# Tuning a minibinder against SlyD

A tyrosine carried on a loop stands out at this site, offering both an aromatic ring for packing and a hydroxyl for hydrogen bonding. It belongs to our target, SlyD, an FKBP-type peptidyl-prolyl cis-trans isomerase from Haemophilus influenzae.

Target sequence: MKVEKNVVVSISYQVRTQDGVLVDEAPANQPLEYLQGHNNLVIGLEKALEGKEVGDKFEVRVQPEEGYGAYSENMVQRVPKDVFQGVDELEVGMRFLADTDIGPVPVVITEIDGDEVVVDGNHMLAGQELHFTVEVVAAREATLEEIAHGHVHGAHSHDDDEEGHGCGCGGHHHEHNHEHNHGSCGCGGH

Starting minibinder, 66 residues: SRRRRRRRRRLYRVEIYKSELNGKLRLLDEYYFEGTVEELMEHLRRYMEEHGIRYPQAAFKIYARQ

The predicted pose of the binder on its target:
Amino acid sequence: MKVEKNVVVSISYQVRTQDGVLVDEAPANQPLEYLQGHNNLVIGLEKALEGKEVGDKFEVRVQPEEGYGAYSENMVQRVPKDVFQGVDELEVGMRFLADTDIGPVPVVITEIDGDEVVVDGNHMLAGQELHFTVEVVAAREATLEEIAHGHVHGAHSHDDDEEGHGCGCGGHHHEHNHEHNHGSCGCGGH
Amino acid sequence: SRRRRRRRRRLYRVEIYKSELNGKLRLLDEYYFEGTVEELMEHLRRYMEEHGIRYPQAAFKIYARQ
């Protein structure tokens, strides 16, 4: 079976930075399963997998533009220490998820200079050429539900049903979160 | 010269995330940790080893509370 959009593909792989640091891997006995054509891998890797067949082994070098992006000096900022609310002592190398105007962004402290720190909001792999070694271990057609959701489901997953209760005053419904309940509470009780 | 002698113990709120291969972050765990900053960083390193998370897949959100 050929790797193409709407195929569920299982791969084994290793990915390293150009300096040789192993970033991630999945061995052939626990492969990564993903849905091709739905942006579930970095662009350069997904492109390299298009058209491959089960049993194919290959290496690909993914340039930053098709990986986690180019390194941008605009993502490096010098900020006062007190923007790190609630943290009394900061050290270089500490990693945080900062709240920004465009949403949460991971940052790392790269320098501490008096009452200011230098933070770097680039993705940790930004600017890196990524070296993938890949084997296509298996492939299958995706289910209609997987296609509609844009990602793989387990062989039997599901929370499909759950829903239920009708609820609501006026007949609304919803949810399901993971924590447990939301409101929906209408008149009927939960 | 001298080494720093006093590392303060704090109660930290910790959230641990893993970067998925498409660049999105998934929350793995959240809890409170009491210790010094050095103990917290070692705890995070051990957490990553125990859960098979390789640098640089991890990201953290950390607050110190008094």

Every structure and outcome here comes from computation, and none from an experiment. The starting design has no reliable predicted placement on SlyD. Each candidate is made from the running best and compared with it.

## 1. R54I

R54I leaves predicted affinity as poor as before. It trades a long, positive side chain in a binder loop for a branched hydrophobe, but neither version docks convincingly. The start remains the running best.

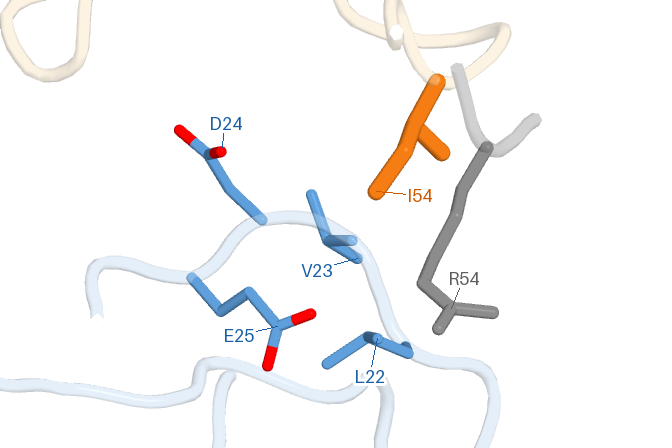
R54I near target L22, V23, D24 and E25, with the old side chain gray, the new one orange and target residues blue. Each close-up shows one of several predicted models, with close polar atoms joined by dashes; the discussion ignores those that don't recur across predictions.

## 2. R54P and A59M

Under R54P and A59M, modelled affinity stays equally low. Proline restricts the loop backbone and methionine adds bulk to the binder's third strand, yet no dependable placement emerges. Neither is kept.

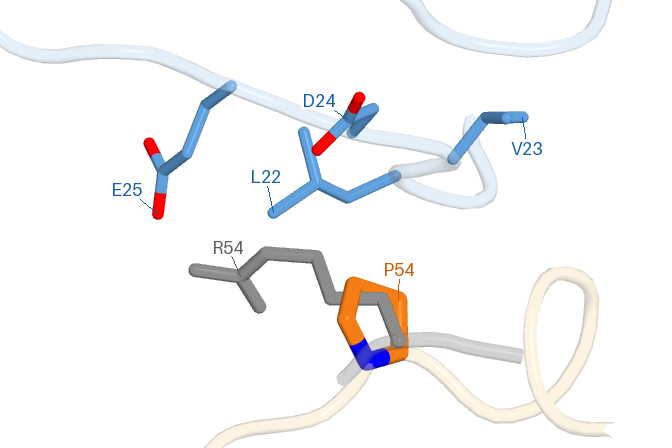
R54P beside target L22, V23, D24 and E25.

## 3. A64I

The computed effect of A64I is neutral for binding. Extra hydrophobic surface on the third strand leaves the docking unresolved, so alanine stays.

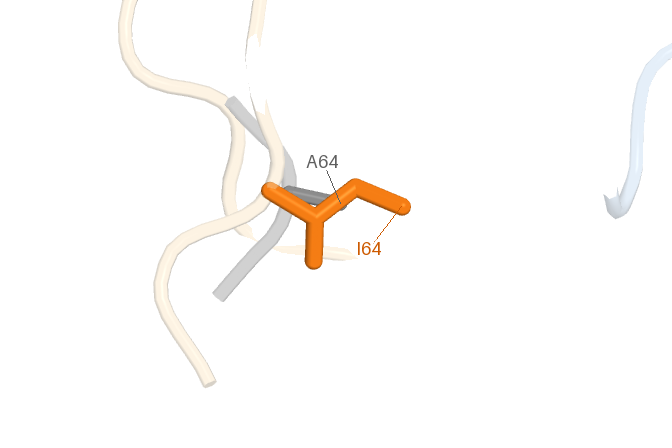
A64I, with the old binder overlaid on the new pose and no target residue near enough to draw.

## 4. R6S and A59M

The variant with R6S and A59M is expected to bind as poorly as the running best. Removing a positive charge near the binder's N terminus while enlarging position 59 yields no trustworthy interface. Both are dropped.

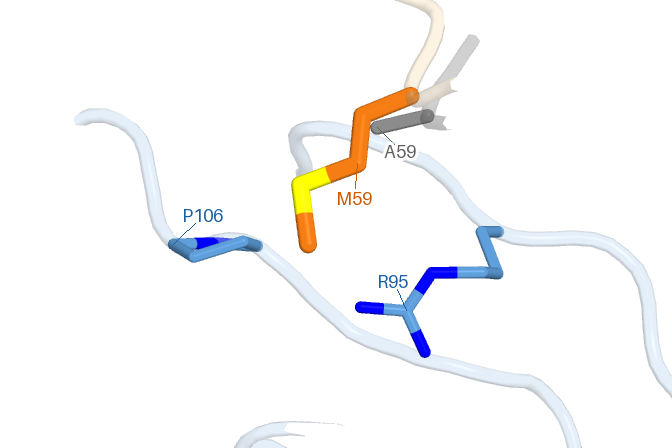
A59M beside target R95 and P106.

## 5. N22T

N22T does nothing for the poor predicted affinity. One small polar loop residue replaces another, the placement remains uncertain, and the mutation is set aside.

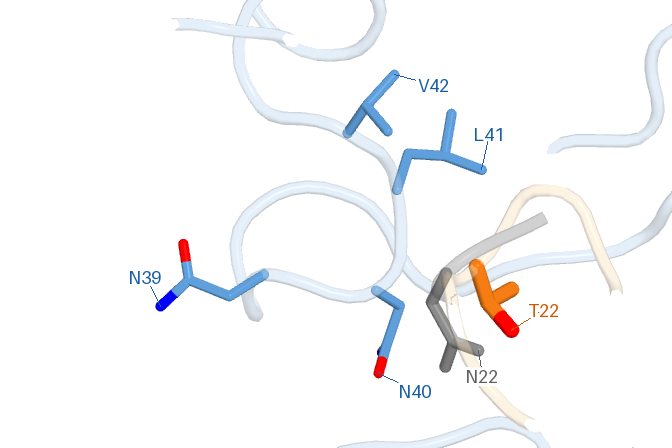
N22T near target N39, N40, L41 and V42.

## 6. R54D

With R54D, computed affinity holds at the same low level. Reversing this loop charge gives no credible contacts to interpret, and arginine stays.

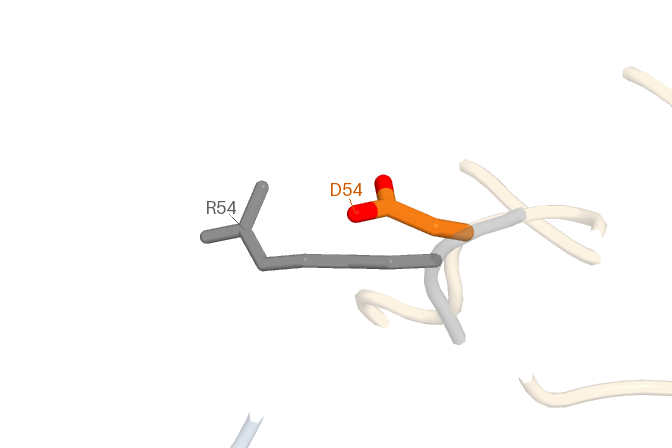
R54D, with the old binder superimposed on the new pose and no target residue within drawing range.

## 7. R54Y

R54Y comes out neutral for predicted binding. An aromatic ring here settles the docking no better than the earlier replacements, so it is discarded.

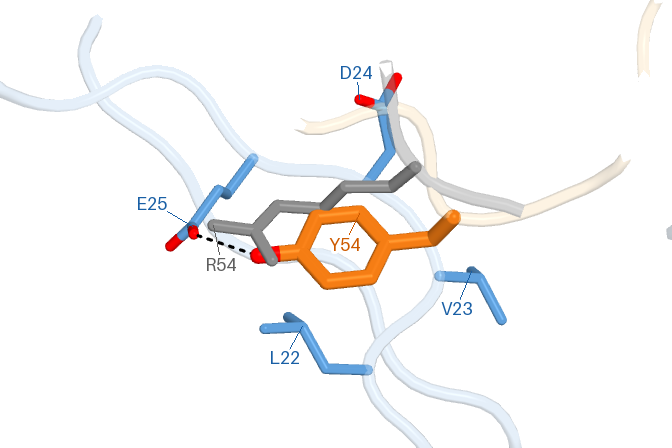
R54Y alongside target L22, V23, D24 and E25.

## 8. A59P

The A59P variant is predicted to bind just as weakly as the running best. Proline removes a backbone NH, usually a liability in a strand, but neither design has a reliable interface in which to judge that. The start stands.

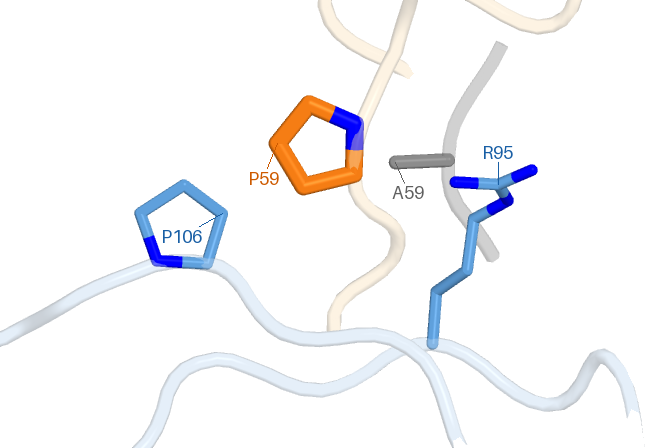
A59P near target R95 and P106.

## 9. Q57M

Q57M improves predicted affinity for the target. The binder now takes a credible position, with loop residue M57 resting against target D24.

Methionine has roughly glutamine's reach but carries a thioether in place of the polar amide. It may therefore be cheaper to shield from water, although contact with an aspartate does not by itself explain the gain. This candidate becomes the running best.

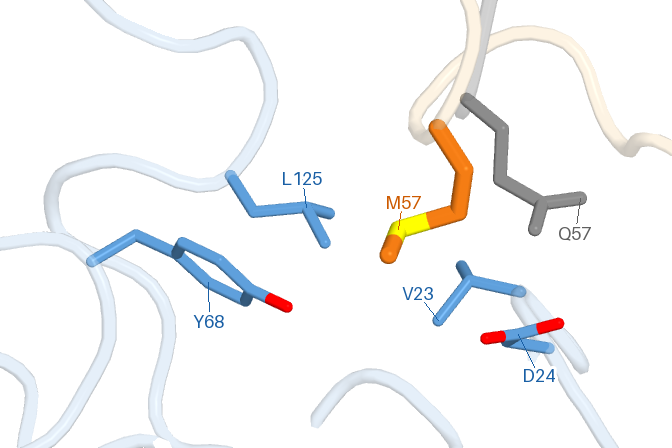
Q57M among target V23, D24, Y68 and L125.

## 10. A59M

Under A59M alone, modelled affinity holds about steady. Binder A59 only grazes target R95, whereas methionine lies against both R95 and P106.

Elsewhere, binder R5 gains a salt bridge to target D88, binder Y12 a hydrogen bond to the target's G86 backbone, and binder R26 a contact with target S157. Meanwhile, binder P56 and M57 part from target L125 and D24, respectively. Gains and losses plausibly cancel, and A59 stays.

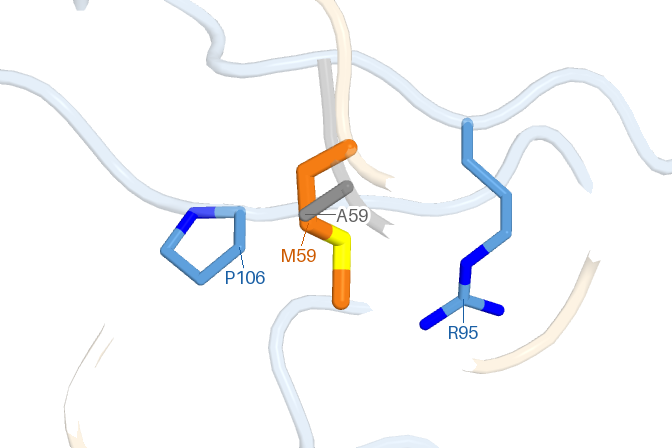
A59M with target R95 and P106.

## 11. N22D

N22D is probably unfavorable for predicted binding. Binder N22 hydrogen bonds to the backbone of target N39 and nestles against N39, N40 and L41. With aspartate, the placement becomes unreliable.

Aspartate lacks the amide's hydrogen bond donor and costs more to bury, either of which could account for a decline. N22 is retained.

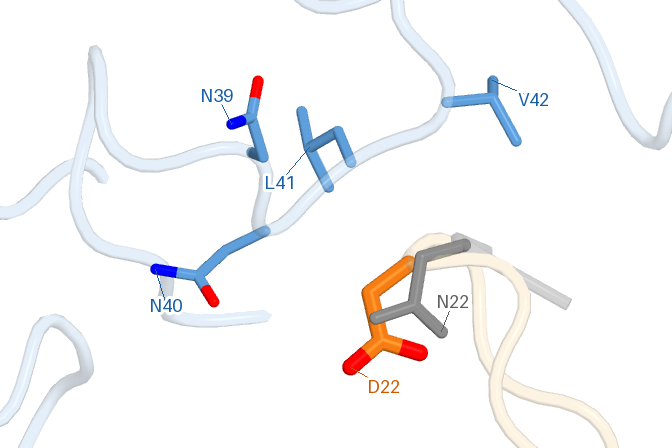
N22D beside target N39, N40, L41 and V42.

## 12. M57Y

The M57Y variant is expected to bind about as well as the running best. Methionine touches target D24, while the tyrosine version cannot be placed with confidence, so contacts do not explain the tie. Methionine may not be the only large side chain tolerated here, but it is carried forward.

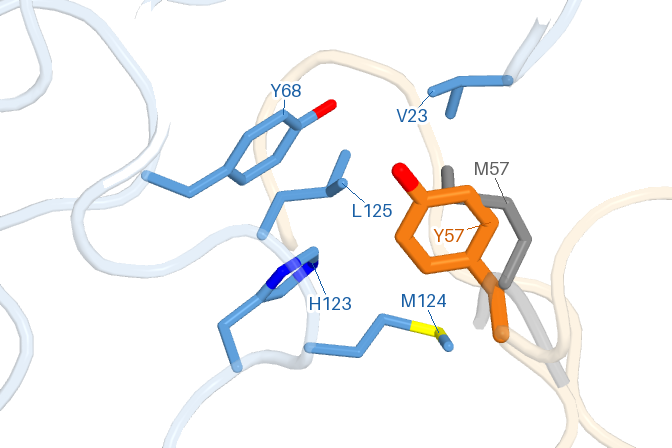
M57Y near target V23, Y68, H123, M124 and L125, with the old binder overlaid on the new pose.

## 13. L21P and R54Y

Together, L21P and R54Y weaken predicted affinity. Binder loop residue L21 sits against target Y13, L32 and L41 and shares a backbone hydrogen bond with V42. Binder R54 lies along target L22 and V23 and forms a salt bridge with E25. The mutant has no dependable docking.

Proline has neither leucine's reach nor its backbone NH, and tyrosine cannot make the salt bridge. Either mutation could be responsible, and both are dropped.

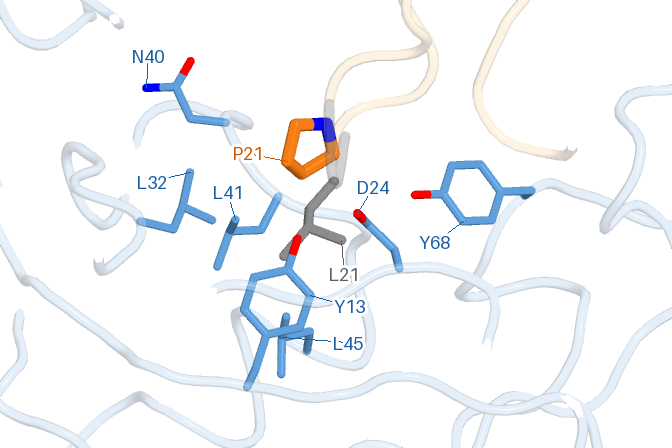
L21P among target Y13, D24, L32, N40, L41, L45 and Y68.

## 14. R6K and N22L

Under R6K and N22L, computed affinity goes down. In the running best, binder R6 just brushes target E89, while binder N22 bonds to the target's N39 backbone. After the swaps, the position on SlyD is uncertain.

Lysine preserves the charge, but leucine loses the amide. That makes N22L the likelier cause, consistent with N22D, though this pair does not isolate it. Neither is kept.

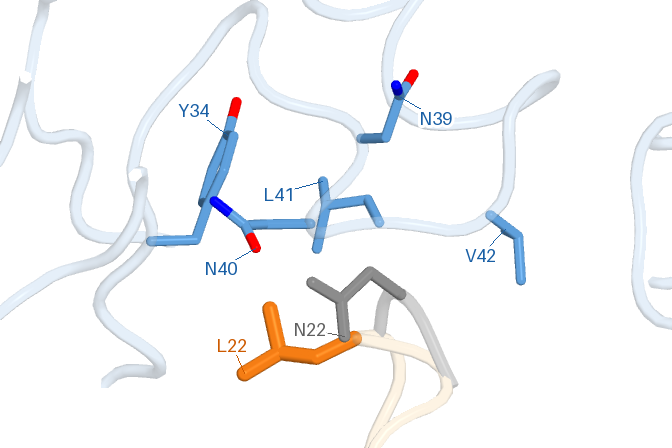
N22L near target Y34, N39, N40, L41 and V42.

## 15. R10T and R54I

The combined effect of R10T and R54I is roughly neutral for predicted binding. Binder R10, on the first strand, has only glancing contact with target G86, while binder R54 pairs with target E25. The mutant's docking is too uncertain to explain the tie, but isoleucine cannot form that salt bridge, which suggests it is dispensable. The running best is unchanged.

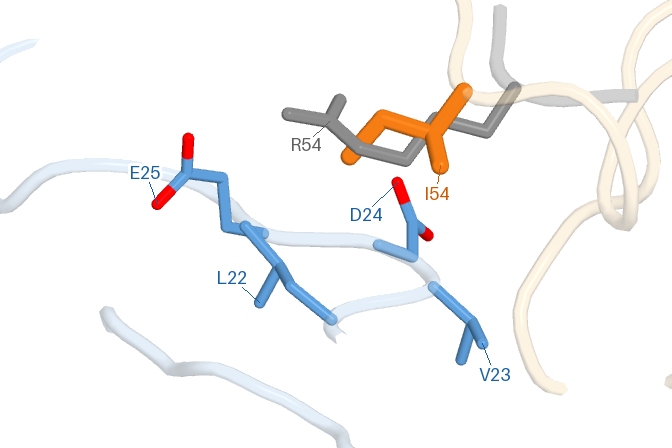
R54I beside target L22, V23, D24 and E25.

## 16. R6S and P56E

The variant with R6S and P56E is predicted to bind far more tightly than the running best. Where binder R6 skimmed target E89, S6 hydrogen bonds to D88 and uses its backbone to bond to E89. Binder loop residue P56 lay against target V23 and L125; E56 instead touches M124 and makes a backbone hydrogen bond to R95.

The whole binder also shifts. Its M57 now meets target V23 and M124, and its A59 meets target L97. It gives up the hydrogen bonds from its S19 to target H123 and its L21 to target V42, along with the salt bridge from its R54 to target E25.

Replacing proline may free the loop to settle into better hydrophobic packing. However, neither mutation is tested alone, and the earlier R6S candidate had a different background, so the credit belongs to the pair. Both enter the running best.

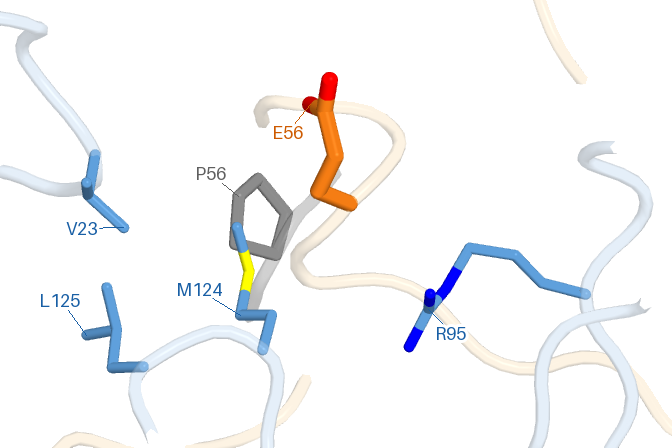
P56E among target V23, R95, M124 and L125.

## 17. R54L

R54L slightly improves predicted affinity. In the shifted arrangement, binder R54 hydrogen bonds to the backbone of target L22 and leans on V23. Leucine gives up that bond, keeps V23 and adds target M124.

With the salt bridge already gone, a hydrophobe may suit this patch a little better. Isoleucine and tyrosine brought no gain in candidates made before the shift, so the benefit could depend on the new arrangement or on leucine's shape. R54L is kept.

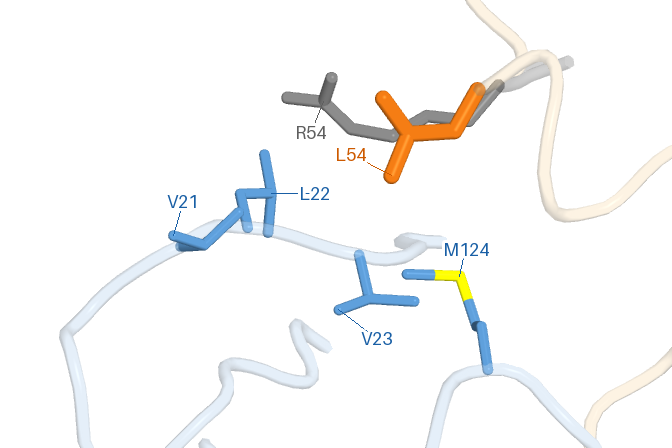
R54L near target V21, L22, V23 and M124.

## The overall best and what SlyD wants

The overall best carries R6S, R54L, P56E and Q57M. Its predicted binding is far better than the start's, with moderate confidence in the modelled interface.

Final sequence: SRRRRSRRRRLYRVEIYKSELNGKLRLLDEYYFEGTVEELMEHLRRYMEEHGILYEMAAFKIYARQ

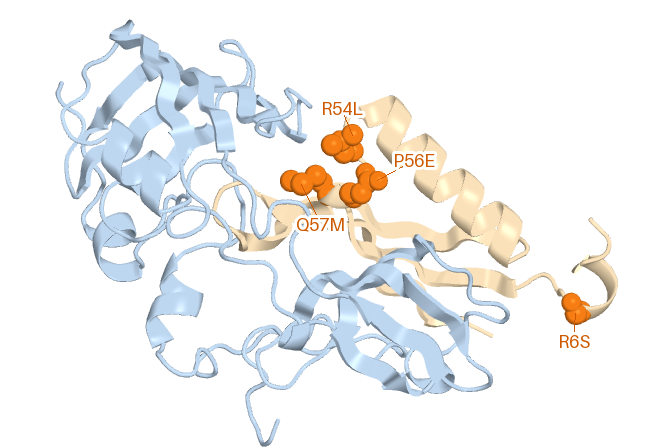
The whole final complex, with SlyD pale blue, the binder pale orange and side chains that differ from the start as orange spheres.

The predictions favor nonpolar side chains at binder positions 54 and 57, here leucine and methionine, against target V23 and M124. Between them, they favor glutamate over proline at 56, at least together with serine at 6.

The binder's third strand carries much of the modelled interface. Its F60 shares a backbone hydrogen bond with target L97, its I62 covers target V87 and F96, and its A59 fits against target L97 and P106. Alanine appears sufficient at 59, where methionine offered no gain before the shift. Binder L21 supplies another hydrophobic contact, among target Y13, L32 and F132.

Positive side chains complement the target's acidic residues: binder R7, R10, K18 and K61 pair with target E89, D88, D24 and D99, respectively, though their individual contributions are untested.

The predictions argue for caution in the binder loop at 21 and 22. Aspartate at 22 is probably harmful, and proline at 21 and leucine at 22 each appear in a losing pair. Those results precede the shift, but they favor keeping leucine at 21 and asparagine at 22.